Q: The target is the HTH-type transcriptional regulator GltR, or possibly one domain of it: MSSIRFLRTFIAVAEEGSFAAAADRVALTSAAVGQQMRALEDEMRRTLFERNHRQTSLSRDGTLLLPRARRLVADYEAMLEDPDRDLRMEGEITLGGIISAMGLLANCLVQLKAIHPKVSVTLTSARSDELAPLLLAGELDAAVVVKSPRQEFKGLSCSRLYDEPLILLASAQAHAKTPDITELLATQPYIRYDRNTATGSKADRVLHRLRVKPQEILELNSILGIAALVRQQVGVSLVPLLQNVHWNKDPALKVLPLPGPQEFRSISIVEQGRKRHLTGEINRLLRMAFDLRGSP

The starting minibinder is: MSDDSSSDEEFFKRIYRAFPEMFDAFDSDESDDFRLSFNFGGVKFTIILSPGDDMPEELKRAFERFYEAFKKRR

Folding the sequences together gives this model.
Amino acid sequence: MSSIRFLRTFIAVAEEGSFAAAADRVALTSAAVGQQMRALEDEMRRTLFERNHRQTSLSRDGTLLLPRARRLVADYEAMLEDPDRDLRMEGEITLGGIISAMGLLANCLVQLKAIHPKVSVTLTSARSDELAPLLLAGELDAAVVVKSPRQEFKGLSCSRLYDEPLILLASAQAHAKTPDITELLATQPYIRYDRNTATGSKADRVLHRLRVKPQEILELNSILGIAALVRQQVGVSLVPLLQNVHWNKDPALKVLPLPGPQEFRSISIVEQGRKRHLTGEINRLLRMAFDLRGSP
Amino acid sequence: MSDDSSSDEEFFKRIYRAFPEMFDAFDSDESDDFRLSFNFGGVKFTIILSPGDDMPEELKRAFERFYEAFKKRR
Repeated sequence: MSSIRFLRTFIAVAEEGSFAAAADRVALTSAAVGQQMRALEDEMRRTLFERNHRQTSLSRDGTLLLPRARRLVADYEAMLEDPDRDLRMEGEITLGGIISAMGLLANCLVQLKAIHPKVSVTLTSARSDELAPLLLAGELDAAVVVKSPRQEFKGLSCSRLYDEPLILLASAQAHAKTPDITELLATQPYIRYDRNTATGSKADRVLHRLRVKPQEILELNSILGIAALVRQQVGVSLVPLLQNVHWNKDPALKVLPLPGPQEFRSISIVEQGRKRHLTGEINRLLRMAFDLRGSP
Repeated sequence: MSDDSSSDEEFFKRIYRAFPEMFDAFDSDESDDFRLSFNFGGVKFTIILSPGDDMPEELKRAFERFYEAFKKRR
């Protein structure tokens, strides 16, 4: 009777959107996740997932269960927490992160230091594929990474922090002249984000859905580099809205939400598990910072 | 075709003006090199720079070669 474990797995499936991603998060195989979900459905005598979809989605009963499962698991985990959690923590932690998350991590660490002044943090920035081996080798206690389907963190906790939605970035001048998104894409030079990435492929899906064939003039693998080009009125681009950018407050830029189904880039935290009280506090502070910024 | 070389020249000047900002904030979360490809007016050009390269100078030289090739083909 391991209903709490099964509820934790259920939450992971619901939040990650797939059995494979949930398996990464709870440190199980996809087959084991499937077995736990079947056992949970048998115990609840309810179908929790839609039967006829390629993607994993919740049924009506699954949607109703999710908030209750979250409260129960949170309460259970609070019972298991170190009684000294409410006391000021101390110790050393080695944290990694992708370059675009450094601002978020830095703000998190300022807050951590204010609350727990005796915690010492070493912060390393690198690409996701550089961080993964360091994390698996135990040289990092936790890392913030771009979660891709091909990355496996067997034996480690991997949980989604936030999604960066794909948006149309345009200069304020171009948008003032042409407010319509489809017309902007059709008439302005198009700056492509690296087609060899999952993000680039998602941008292509958006163009296809909107039935637009833009005049592609440039391709580069730097989202901030694309923003520099858009600010100089070179063109427009479909890019993820990065955390800690202030594009909405930049008078030279317009961030335009896309119509239809949202595409996004997923950012996750991966935790080694040996210093869970410290990495858990970092995870909590990161989630609070995102929630206070007003997630759409 | 767009109707004059001064419009094209202004377009390329805008790209050139973006270079300092592009170098200050190189963000390669998903790849290990900087890649920039141009496909404008029938001229195709690709630059690949490693993080250890002198990126501003290498990109400037590559862009100048691209601009001269574009002017030639008009």

Every structure and every effect on binding here is a model's prediction, untested by experiment.

The first candidate is N39F, on the binder's first strand. How does it compare with the start, our initial reference?

A: It is predicted to be harmless, with no real gain, so the reference stays. Binder N39 makes a backbone hydrogen bond with target I217. Phenylalanine keeps that bond and lies against target E216, I217, L218 and E219. The added contact brings no benefit, which suggests that the backbone pairing is what counts here.

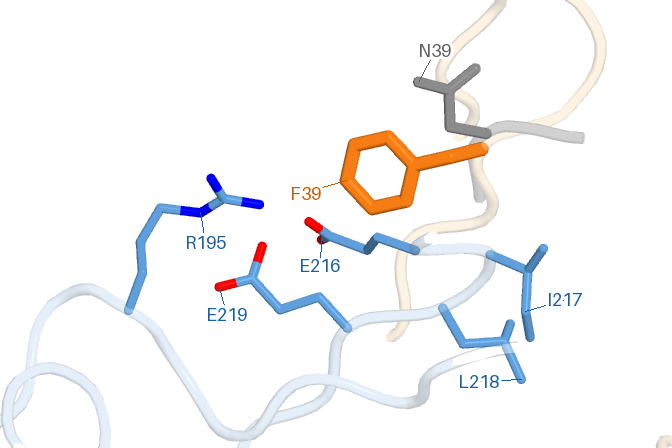
Binder N39F beside target E216, I217, L218 and E219, with the old side chain gray, the new one orange and target residues blue. Here and below, any dashes link polar atoms that lie close in one sampled model; only those that persist from model to model count as bonds in the text.

Q: What about I15V in the binder's first helix, with S37R on the strand?

A: Computed binding goes up sharply, and this becomes the reference. The smaller valine keeps isoleucine's hydrophobic contacts with target L229 and V234. Arginine keeps serine's backbone bond to target E219 and adds a salt bridge to it, despite the like charge of target R195 nearby. That bridge is a plausible contributor, but neither mutation is tried alone.

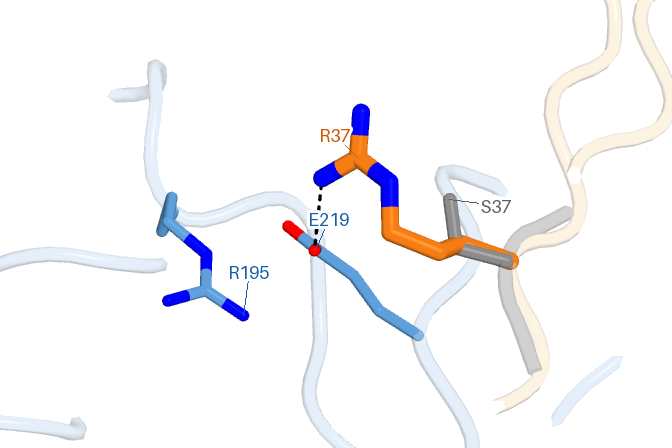
Binder S37R with target R195 and E219.

Q: Next, S31D in the loop before the strand, and F40M on the strand itself?

A: The pair is a large predicted loss and is dropped. Binder S31 hydrogen-bonds to target N221 and, through a backbone bond, to R127, while aspartate makes no lasting contact. Binder E30 also loses target V146, Y193 and R265. Methionine sits more firmly against target I217 than F40 does, and binder D32 gains a salt bridge with R127, but these do not compensate. Rearranging an already acidic loop may be the cost.

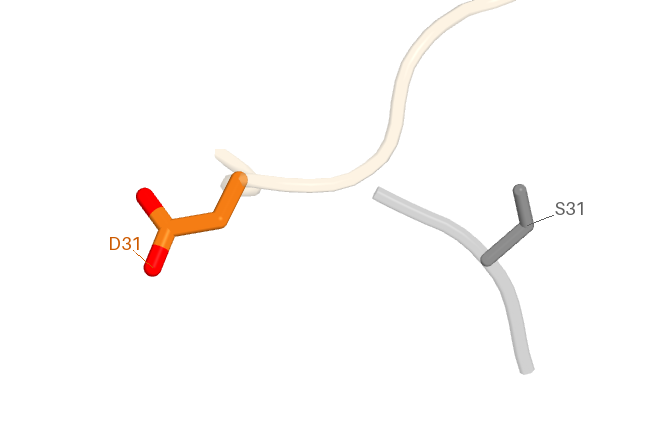
Binder S31D, with the old binder laid onto the new pose and no target residue near enough to draw.

Q: How does the binder fare with A18D in the helix and R37K on the strand?

A: It comes out far behind in the prediction, with no reliable placement on the target, so neither is kept. Binder A18 nestles against target A228, L229 and Q232, a largely nonpolar spot where burying a carboxylate should be costly. Lysine preserves the charge that R37 offers target E219, making aspartate the likelier cause.

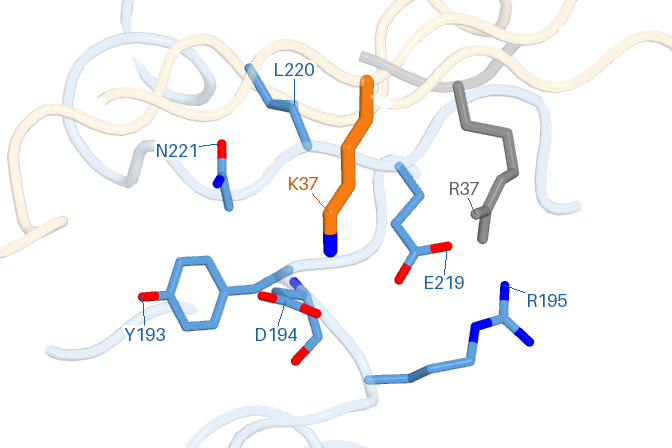
Binder R37K near target R195 and E219, with the variant laid onto the earlier design's pose.

Q: And R37K paired with its strand neighbor R35H?

A: Computed binding is essentially unchanged, and the reference stands. Histidine gives up R35's salt bridge with target D194 but touches D194 and L220 and still hydrogen-bonds to N221. Lysine keeps the backbone bond and contact with target E219, without the salt bridge. Neither bridge looks essential, and the tolerance of lysine here points further toward A18D in the previous candidate.

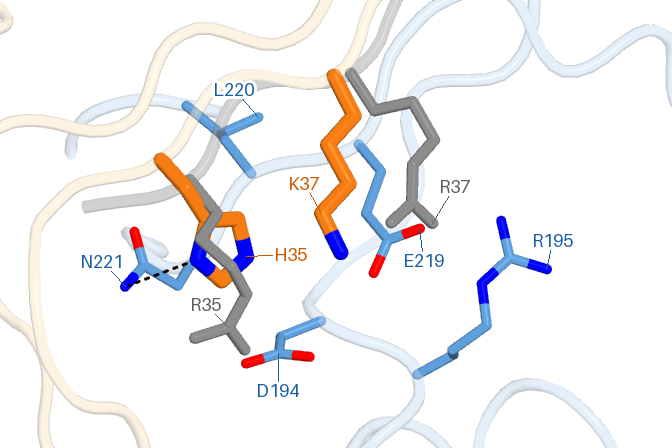
Binder R35H and R37K with target D194, R195, E219, L220 and N221.

Q: What happens with E21A in the helix and N39D on the strand?

A: They are predicted to be very harmful and are discarded. The complex is too uncertain to read new contacts from. Binder E21 rests on target A228 and forms a salt bridge with R231, which alanine cannot do. Aspartate at 39 would bring negative charge near target E216 and E219. Either change could be responsible.

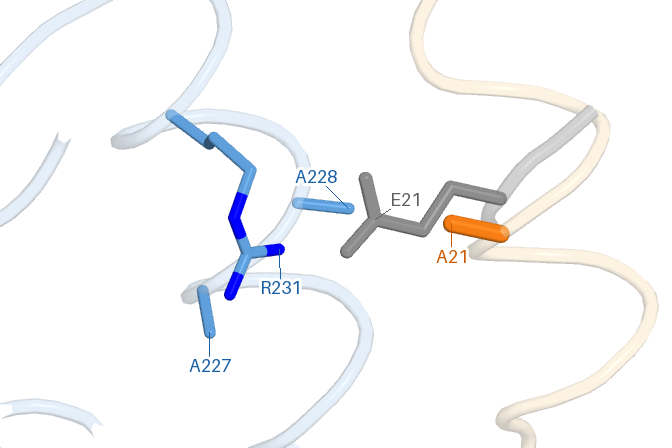
Binder E21A with target A227, A228 and R231.

Q: Suppose the helix takes V15A and S28F?

A: This is a much poorer predicted binder, with no dependable docking, and the reference is retained. Alanine may be too short to cover target L229 and V234 as valine and isoleucine do. Binder S28 only grazes target I99 and R127, and a bulky ring could disturb that end of the helix. The two effects cannot be separated.

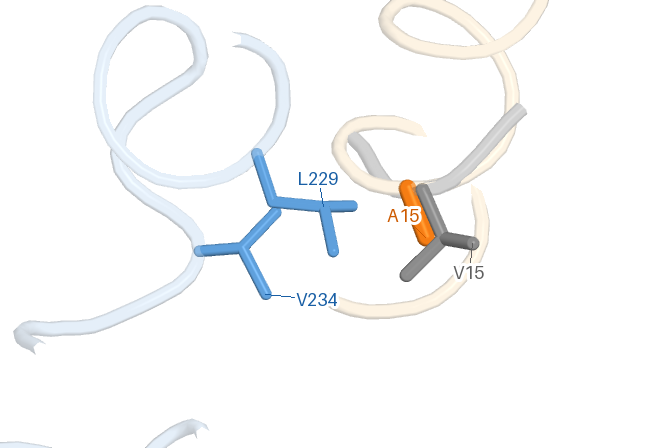
Binder V15A with target L229 and V234.

Q: What about S28Q at that helix end, with E30R in the loop?

A: The candidate comes out ahead in the prediction and becomes the reference. Glutamine just brushes target I99, S125 and L224. Arginine finds no stable partner, giving up E30's contact with target V146, hydrogen bond to Y193 and salt bridge with R265. Binder D27 also loses its hydrogen bonds to target S222, I223 and L224. The contacts do not explain the gain, though they suggest those loop interactions are dispensable.

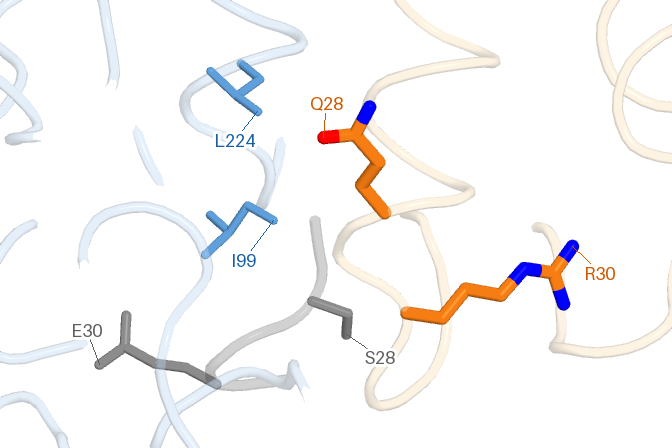
Binder E30R and S28Q near target I99 and L224, with the old binder laid onto the new pose.

Q: What does R35I do on the strand?

A: It makes no real difference to predicted binding and is not adopted. Isoleucine loses the salt bridge with target D194 but keeps the backbone bonds and contact with N221, while binder R37 settles against target E219. A branched side chain suits a strand, and the backbone pairing appears to matter more than the charge.

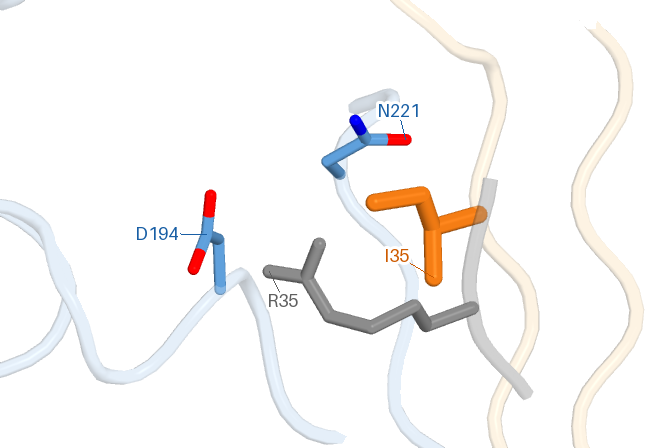
Binder R35I with target D194 and N221.

Q: And A62E, in the binder's second helix?

A: It is predicted to be helpful, and the reference now includes it. Neither alanine nor glutamate has a persistent contact with the target, so the interface offers no explanation. An effect on the binder's own fold or overall charge is possible, but speculative.

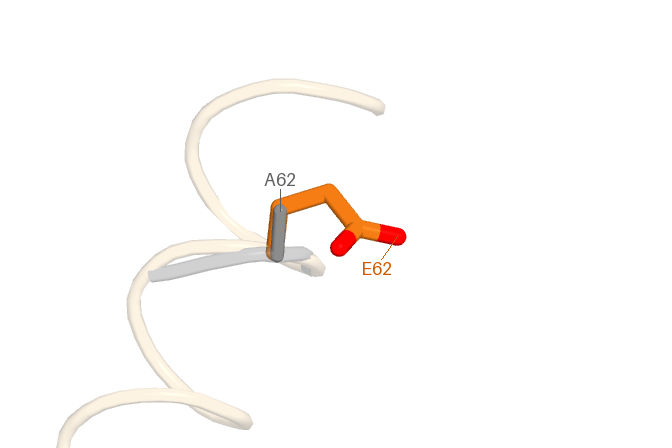
Binder A62E, with no target residue close enough to draw.

Q: How about R17P in the first helix and D33Q in the loop?

A: Computed binding goes down steeply, with no trustworthy arrangement of the complex, and both are dropped. Binder R17 lies against target Q232 and hydrogen-bonds to it. Proline cannot supply that bond and tends to break helices, making it the natural suspect. Binder D33 engages target N221 through a backbone bond that glutamine could in principle keep, though its role is not isolated.

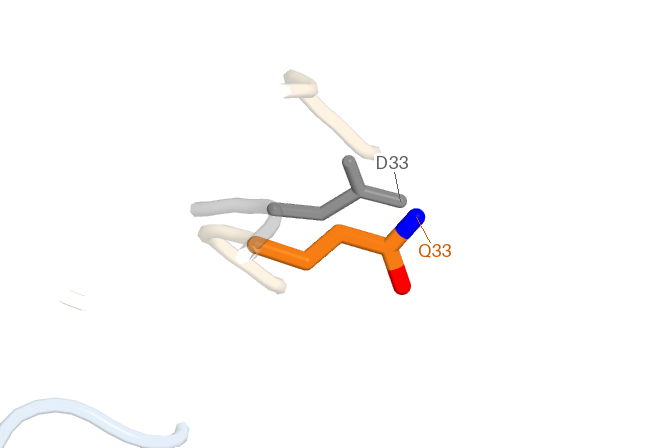
Binder D33Q, with no target residue within drawing range.

Q: What comes of M22D in the helix with R35S on the strand?

A: A large predicted loss follows, and the binder's position becomes uncertain, so the reference holds. Binder M22 covers target L220 and L229, and aspartate would put a charge against those leucines. Serine would forfeit the salt bridge with target D194, but histidine and isoleucine lose it harmlessly. That implicates M22D, although serine may also support the strand less well.

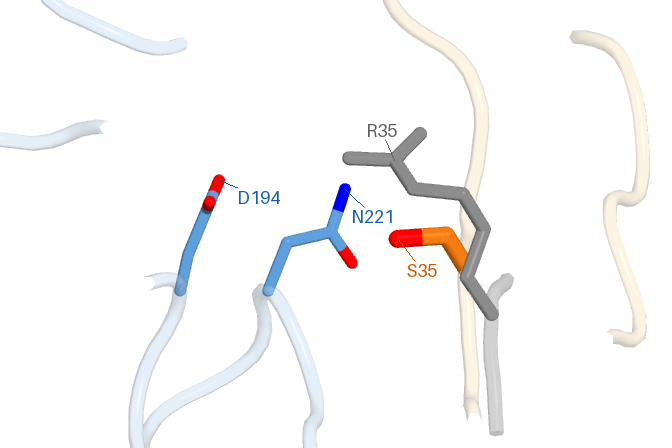
Binder R35S with target D194 and N221.

Q: What if the strand carries F38I and F40Y?

A: The prediction is about level, and neither is carried forward. Isoleucine contacts target L218 as phenylalanine does, and tyrosine, like F40, only skims target I217. Binder L36 picks up target L218, while binder F34 loses S222. Position 38 seems to accept either an aromatic or an aliphatic hydrophobic side chain.

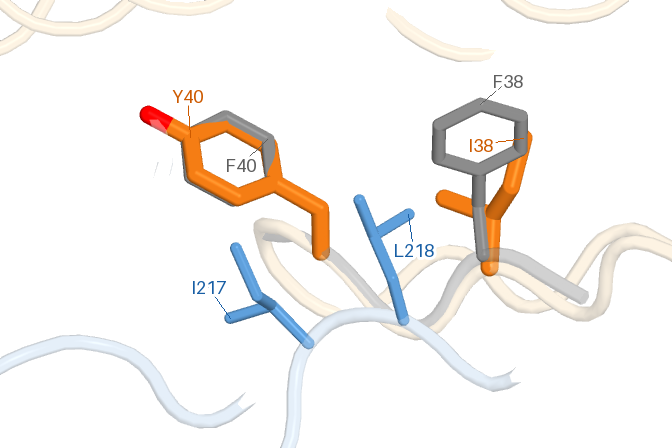
Binder F38I and F40Y with target I217 and L218.

Q: How does R35I behave now that the reference includes A62E?

A: Again it is predicted to be harmless and is not kept. The bonds to target N221 survive. The salt bridge with target D194 goes, but so does arginine's closeness to positively charged target R127, and these may offset each other. Binder D32 and R37 gain contact with target E130 and E219, respectively.

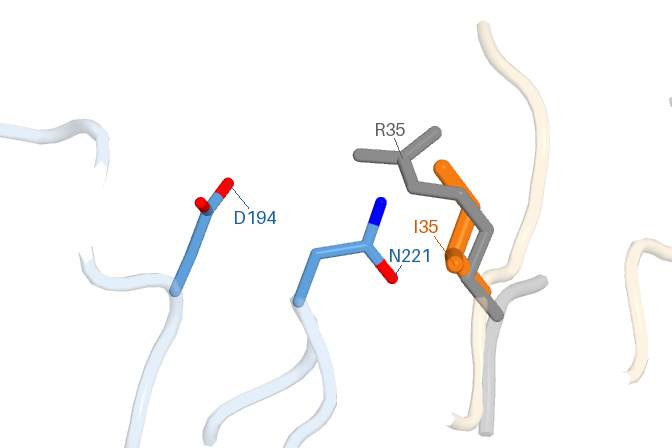
Binder R35I next to target D194 and N221.

Q: What about D32Y in the loop and N39Q on the strand?

A: This candidate falls far behind in the prediction and is set aside. Tyrosine spreads over target S125, A126 and R127 but loses D32's salt bridge with R127. Glutamine keeps the backbone bond to target I217. Since position 39 tolerates phenylalanine, the loop mutation is the likelier cause, perhaps through the lost charge pairing.

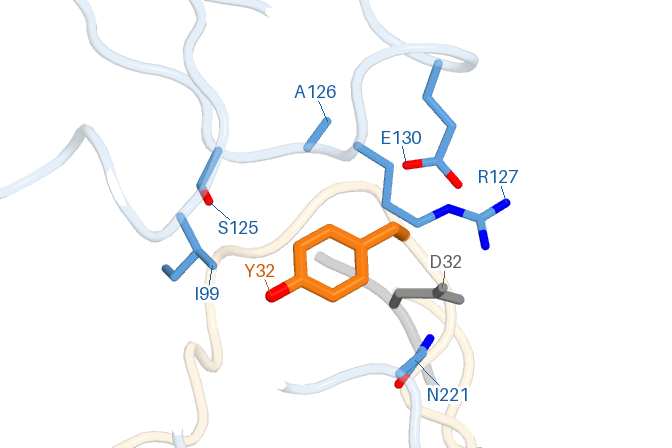
Binder D32Y with target S125, A126, R127, E130 and N221.

Q: And R35V with R37S, both on the strand?

A: The result is a poorer predicted binder, so the reference is unchanged. Both positions keep their backbone bonds, to target N221 and E219, but the salt bridge with D194 disappears, as does binder R17's hydrogen bond to target Q232. Valine resembles the tolerated isoleucine, which points toward serine at 37. R37 has no salt bridge in this reference, so its general charge or length may be what helps beside this acidic stretch.

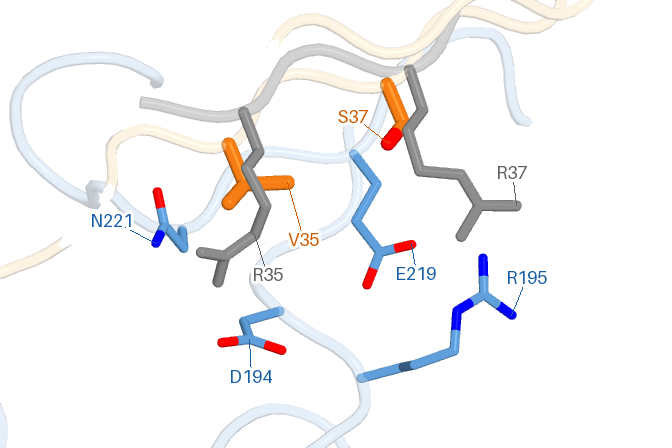
Binder R35V and R37S with target D194, R195, E219 and N221.

Q: How do E21Y in the helix and N39M on the strand fare?

A: Computed binding drops a long way, and both are left out. Tyrosine touches target Q232, abandoning E21's contact with A228 and salt bridge with R231. Methionine keeps the backbone bond to target I217 and adds contact with E216, while binder F34 loses target L220. Both candidates that remove E21 suffer heavily, suggesting its salt bridge matters, though both also alter position 39.

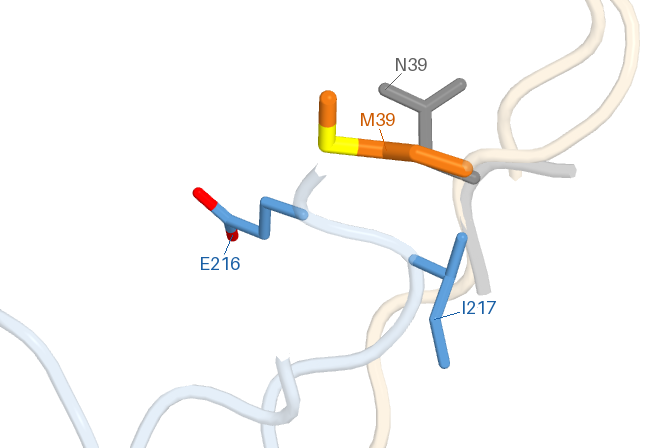
Binder N39M with target E216 and I217.

Q: Which design is best overall?

A: The one carrying I15V, S37R, S28Q, E30R and A62E comes out far ahead of the start in the prediction, with a confidently modelled interface.

Its sequence is: MSDDSSSDEEFFKRVYRAFPEMFDAFDQDRSDDFRLRFNFGGVKFTIILSPGDDMPEELKREFERFYEAFKKRR

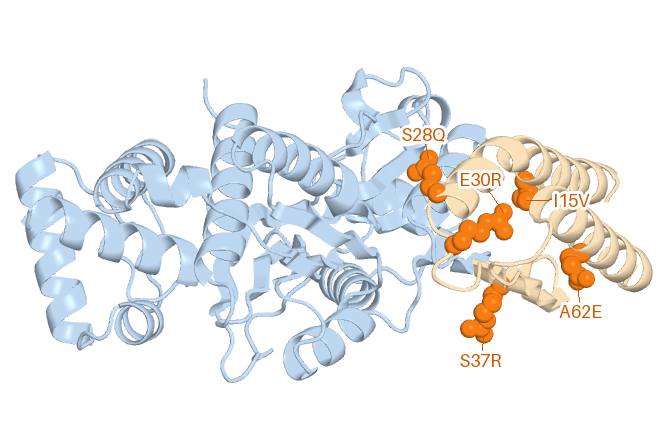
The final complex, with the target pale blue, the binder pale orange and the side chains that differ from the start as orange spheres.

Q: What does this target want from a binder?

A: The predictions favor a strand and a helix working together. The backbone of binder residues 35, 37 and 39 pairs with target N221, E219 and I217. Position 35 tolerates arginine, histidine or isoleucine, while 37 seems to prefer a long, positive side chain. Between them, hydrophobic binder residues 34, 36 and 38 cover target L220 and L218.

On the helix, the predictions favor nonpolar F11, V15, A18 and M22 against target I217, L220, A228, L229 and V234, with alanine small enough for its close fit. Around that patch, binder R14 and R17 hydrogen-bond to target Q233 and Q232, and acidic E21 and D32 meet target R231 and R127. Q28 with R30, and E62, are also favored, for reasons the contacts leave open.

The likely things to avoid, all inferred from paired mutations, are charge at 18 or 22, proline in the helix, alanine at 15, aspartate in place of S31, and loss of the acids at 21 or 32. Extra contact alone is no assurance of a predicted gain.